The target is the sulfur carrier protein ThiS from Dermatophilaceae.

Target sequence: MPDPAHDHHLHAAPDEAPVDADPVGAVRVHVNDEPRTVATGTTCRDLVADLTGRAIGDDGRPLEGPGLGSALAVDGEVVPRGAWALTPLTDGARLEFVTAVQGG

Starting antibody Fv, with the heavy and light chains each numbered sequentially: VH: EVKLVESGGGLVQPGGSLKLSCAASGINFGDYGMSWVRQTPEKRLEWVAYISKKGNDKYYPDTVKGRFTISRDNAKNSLYLQMSSLRSEDTAMYYCARNLFVRSPEDDDSVWGAGTTVTVSS VL: DIQMTQSPSSLSASLGGKVTITCKASQDVLKLVAWYQHKPGKGPRLLIQYASILRPDIPSRFTGSGSGRDYSFSISNLEPEDIAIYYCLQDFFGATFGGGTQLEIK

Every structure here is a computed model of target and binder, and every outcome is a prediction drawn from those models, not a measurement.

## Light F92T

The first candidate, light F92T, is predicted to destabilize the complex. In the starting design, this CDR-L3 phenylalanine packs against target G69 and R81, while its backbone hydrogen-bonds to the backbone of target L68 and G69. With threonine, the model finds no reliable pose, so there are no new contacts to compare. A small, branched side chain may be unable to cover what the ring covers. The starting design remains the parent.

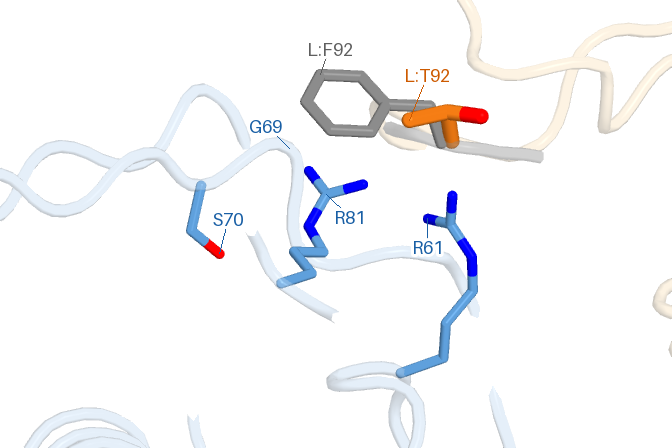
Light F92T, with the old side chain in gray, the new one in orange, and target R61, G69, S70 and R81 in blue. The close-ups each come from a single predicted structure, whose polar contacts are dashed; the description keeps to bonds found in a majority of the models.

## Light F93D

Next door, light F93D is favored by the calculation. The phenylalanine rests against target G69 and A100. Aspartate keeps the contact with G69 and adds a hydrogen bond to its backbone. Glycine has no side chain to shield its main chain, so a short polar group plausibly suits this spot better than a hydrophobic ring. This candidate becomes the parent.

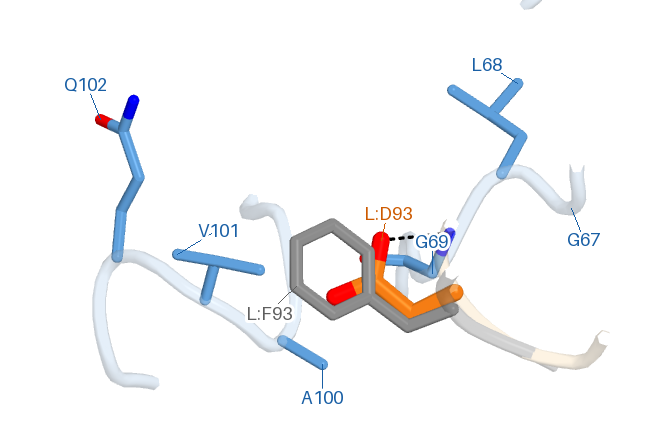
Light F93D beside target G67 to G69 and A100 to Q102.

## Heavy S52N

Heavy S52N, in CDR-H2, is far inferior by the score. The parent's serine only grazes target E64, yet the asparagine candidate cannot be placed on the target with confidence. So faint a contact does not explain the size of the loss, though there may be little room here for a larger side chain. Serine stays.

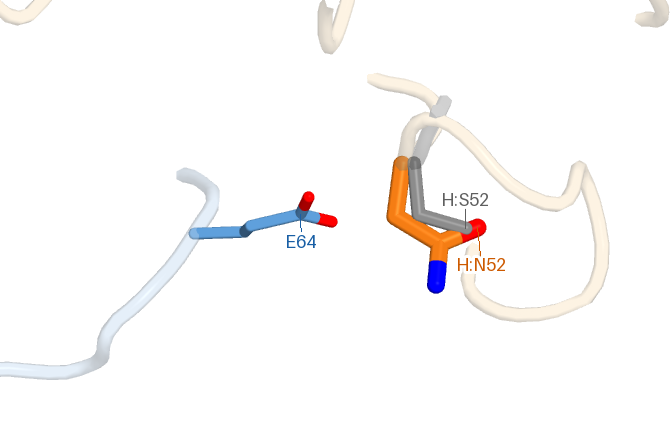
Heavy S52N, overlaid on the parent's pose, near target E64.

## Light D93E

The calculation disfavors light D93E. Glutamate still lies against target G69 but loses the aspartate's hydrogen bond to that backbone. Elsewhere, heavy R103 gains a backbone hydrogen bond to target R61, which does not make up the difference. Since the charge is unchanged, reach is the likely issue: an extra methylene may carry the carboxylate past its partner.

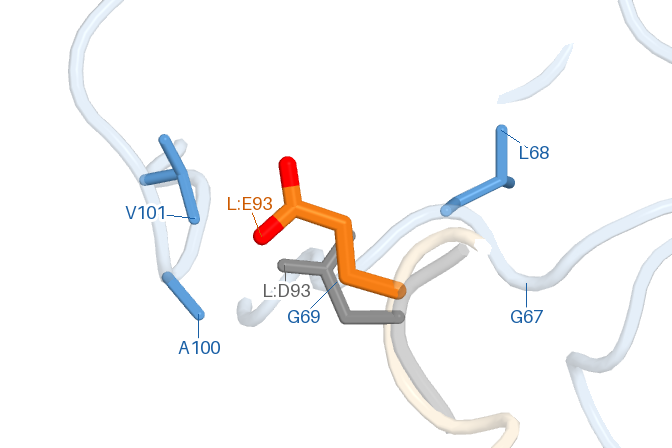
Light D93E with target G67, L68, G69, A100 and V101.

## Light D93N

Light D93N is inferior to the parent by the score. Where aspartate packs against target G69 and hydrogen-bonds to its backbone, asparagine yields no dependable model of the complex. The side chains are nearly the same size, so length alone seems insufficient. A charged carboxylate may be a better hydrogen-bond acceptor here than a neutral amide, and the parent keeps its aspartate.

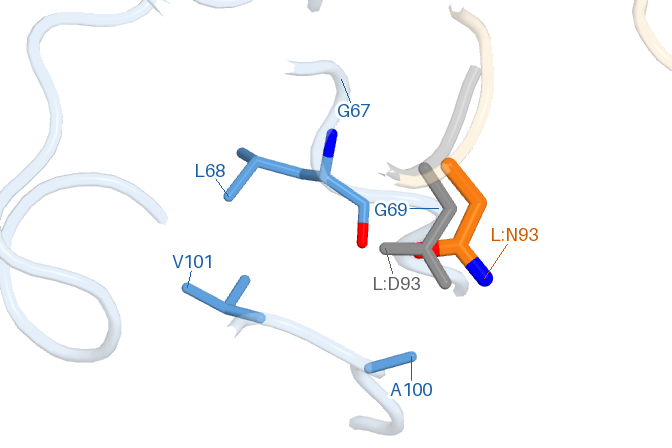
Light D93N next to target G67 to G69, A100 and V101.

## Heavy S52H

Heavy S52H is predicted to destabilize the complex severely. Serine's glancing contact with target E64 gives way to an uncertain pose, as it does with asparagine. Both replacements are polar and larger than serine, which suggests that small size matters here, perhaps for the shape of CDR-H2 itself.

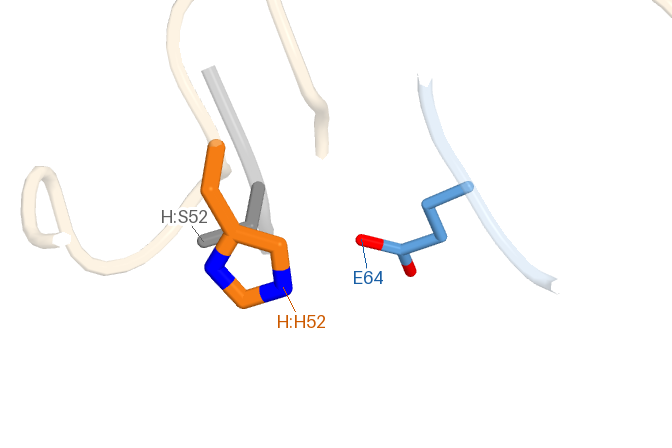
Heavy S52H alongside target E64.

## Light F92L

Light F92L is disfavored by the calculation. The parent's phenylalanine touches target G69 and R81 and pairs its backbone with target L68 and G69, whereas the leucine candidate has no trustworthy pose. Hydrophobicity alone is apparently not enough. Taken with the threonine result, this suggests that a flat aromatic ring helps seat this part of CDR-L3.

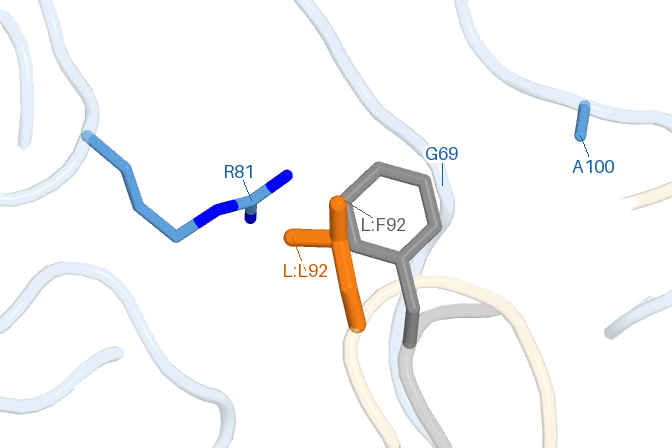
Light F92L among target G69, R81 and A100.

## Heavy Y59W

In CDR-H2, heavy Y59W is predicted to stabilize the complex. The parent's tyrosine hydrogen-bonds to target R54 and packs against R54 and P66. Tryptophan gives up the hydrogen bond but keeps the packing and extends it to target G65. Nearby, heavy K53 trades a salt bridge with target E64 for a backbone hydrogen bond to the same residue.

The broader ring probably helps by covering more of the target's glycine-proline stretch, a kind of surface that sits well against aromatic faces. Heavy W59 joins light D93 in the new parent.

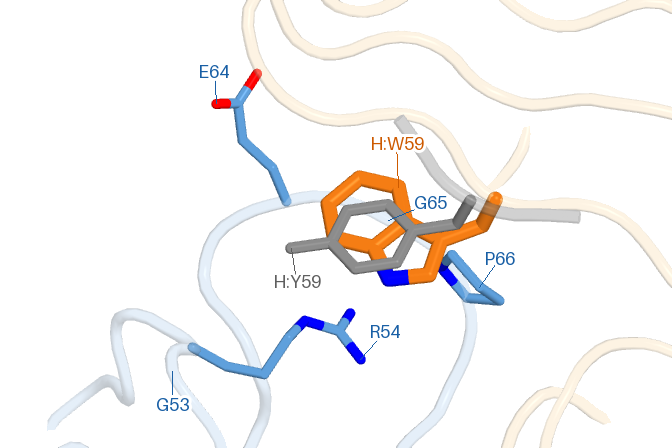
Heavy Y59W with target G53, R54, E64, G65 and P66.

## Light D93T

By the score, light D93T is inferior. In the current parent, aspartate contacts target G69 and A100 and hydrogen-bonds to the G69 backbone. Threonine retains only the packing against G69. Its hydroxyl can form hydrogen bonds in principle, but it seems to lack the reach or the charge to stand in for the carboxylate.

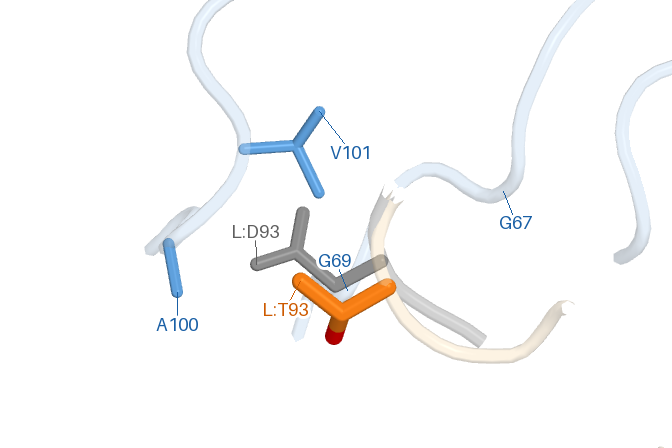
Light D93T near target G67, G69, A100 and V101.

## Light G94S

The calculation disfavors light G94S. This CDR-L3 glycine makes a main-chain hydrogen bond with the backbone of target G67. Serine loses it and merely brushes target P66 and G67. Glycine permits close approaches and backbone angles that other residues find difficult, and either property could be what allows the bond.

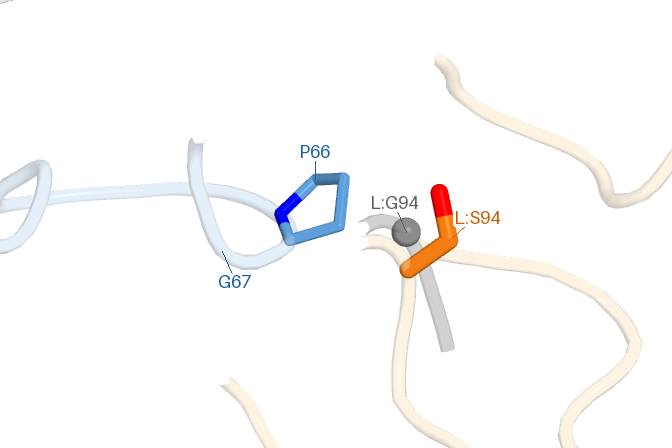
Light G94S facing target P66 and G67.

## Light G94V

A large destabilization of the complex is predicted for light G94V. In place of glycine's backbone pairing with target G67, the model offers no convincing arrangement of the partners. Valine is bulkier and more conformationally restricted than serine, so its heavier penalty fits the idea that this position needs to be small and flexible.

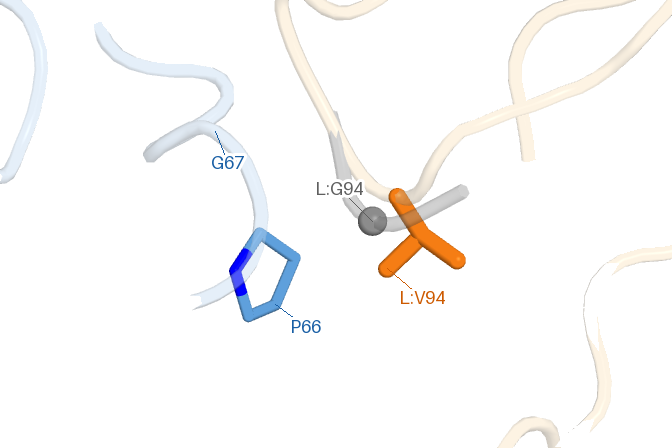
Light G94V beside target P66 and G67.

## Heavy F101L

Heavy F101L, in CDR-H3, is strongly disfavored by the calculation. The phenylalanine lies against target G65 and P66, the same stretch that heavy W59 covers. With leucine, the pose is too uncertain to read. A branched aliphatic group is probably a poor substitute for a flat face against the glycine backbone and proline ring.

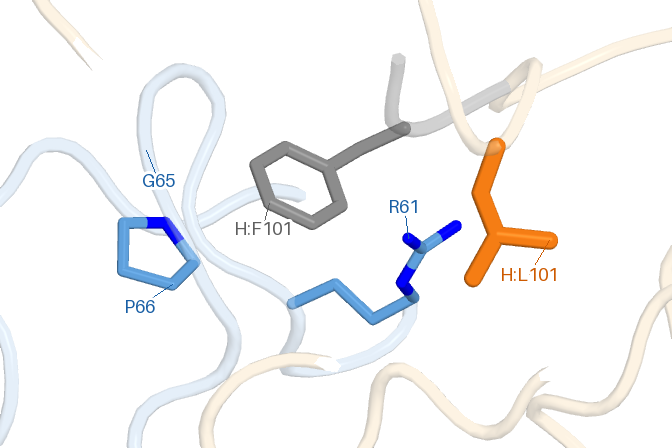
Heavy F101L with target R61, G65 and P66.

## Heavy Y50K

The candidate carrying heavy Y50K is far inferior by the score. This CDR-H2 tyrosine spans target E64, G65 and P66. Lysine could in principle pair with the acidic E64, but no reliable pose emerges to support that. The likelier reading is that a flexible, charged chain removes ring packing and is costly to bury.

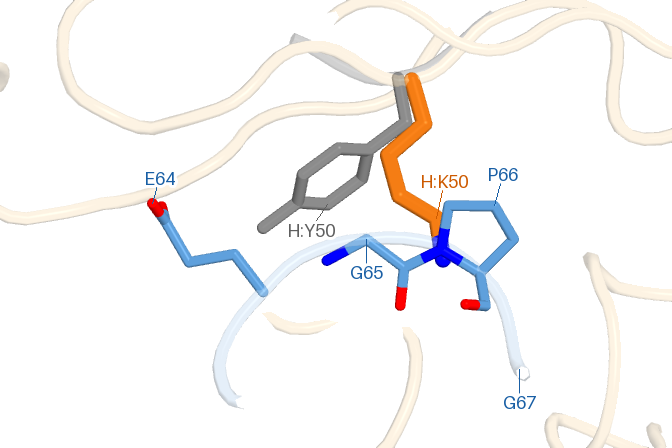
Heavy Y50K, superimposed on the parent's pose, with target E64 to G67.

## Light G94D

Light G94D is predicted to destabilize the complex. Like serine, aspartate loses the backbone hydrogen bond with target G67 and only skims P66 and G67. Light L30 gains packing against target R81, but heavy F101 loses its contacts with target G65 and P66. A side chain here appears able to disturb how the target loop meets the heavy chain too. The parent keeps glycine.

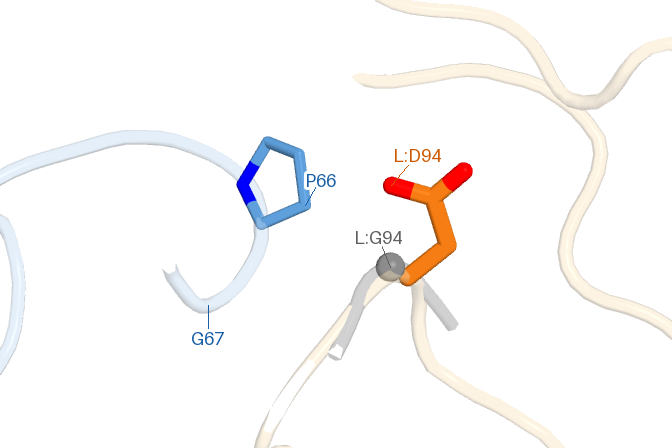
Light G94D next to target P66 and G67.

## Light L32D

Light L32D, in CDR-L1, is far superior by the score. Leucine simply packs against target R61. Aspartate preserves that contact and forms salt bridges with target R61 and R81. In addition, heavy R103 gains packing against target P62, and light L30 against target R81.

Charge complementarity is the most likely explanation, since a carboxylate now sits within reach of positive arginines that leucine could not pair with. The substitution is carried forward with light D93 and heavy W59.

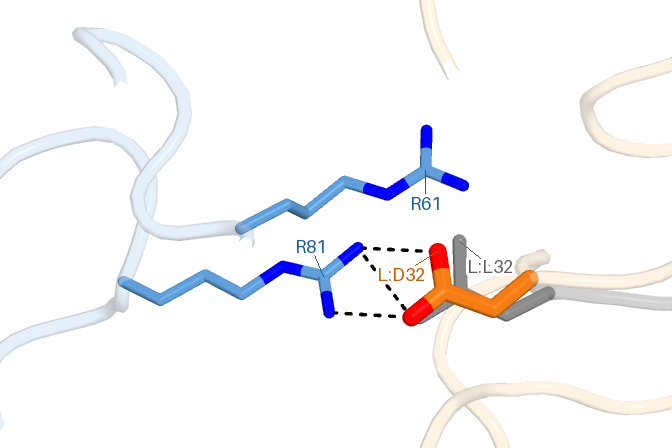
Light L32D with target R61 and R81.

## Heavy F101S

The calculation strongly disfavors heavy F101S. Phenylalanine's packing against target G65 and P66 disappears, and serine makes no lasting contact of its own. Heavy Y50 and heavy R103 both lose hydrogen bonds to the backbone of target G65, and R103 also comes away from target P62. A new salt bridge from heavy R103 to target D59 does not compensate. Alongside the leucine result, this suggests that the ring helps hold the target loop where neighboring binder residues can reach it.

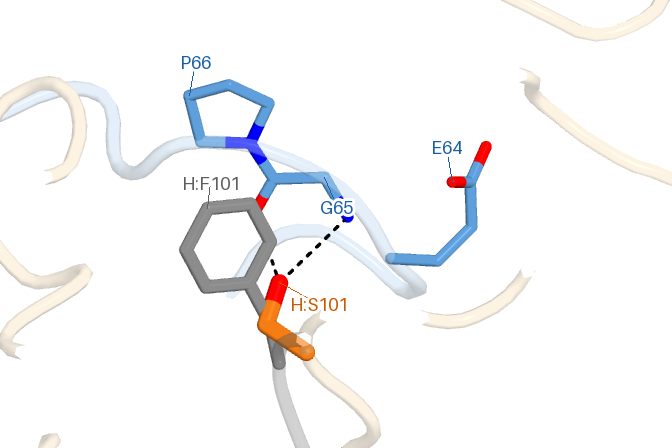
Heavy F101S near target E64, G65 and P66.

## The resulting design

The best design combines light F93D, heavy Y59W and light L32D. It is far superior to the start by the score, and its interface is predicted with confidence.

Final sequence: VH: EVKLVESGGGLVQPGGSLKLSCAASGINFGDYGMSWVRQTPEKRLEWVAYISKKGNDKWYPDTVKGRFTISRDNAKNSLYLQMSSLRSEDTAMYYCARNLFVRSPEDDDSVWGAGTTVTVSS VL: DIQMTQSPSSLSASLGGKVTITCKASQDVLKDVAWYQHKPGKGPRLLIQYASILRPDIPSRFTGSGSGRDYSFSISNLEPEDIAIYYCLQDFDGATFGGGTQLEIK

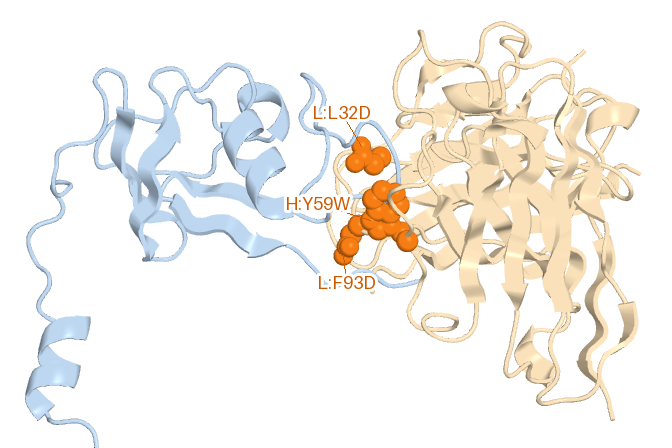
The whole final complex, with the target in pale blue, the binder in pale orange, and the side chains that differ from the start as orange spheres.

## What ThiS wants from a binder

The predictions favor aromatic rings around target G65 and P66. Heavy Y50, W59 and F101 cover both residues, and framework residue heavy W47 also meets P66. Enlarging the ring at heavy 59 helps, while the nonaromatic replacements tried at heavy 50 and 101 are very costly. Heavy K53 and R103 add hydrogen bonds along the same loop, although neither is varied.

Along target G67 to G69, the models favor backbone pairing with CDR-L3, with phenylalanine at light 92, aspartate at light 93 and glycine at light 94. Aspartate outranks phenylalanine, glutamate, asparagine and threonine, which points to a short, acidic side chain. Its hydrogen bond to target G69 is absent from the final model, however, so that bond may not be the whole explanation.

Near target R61 and R81, the calculation favors negative charge. Aspartate at light 32 bridges to both and gives the largest predicted gain, and light D91 also pairs with target R61 in the final model. The changes to avoid, by these predictions, are removing the interface's aromatic rings, lengthening or neutralizing light D93, adding a side chain at light G94, and enlarging heavy S52.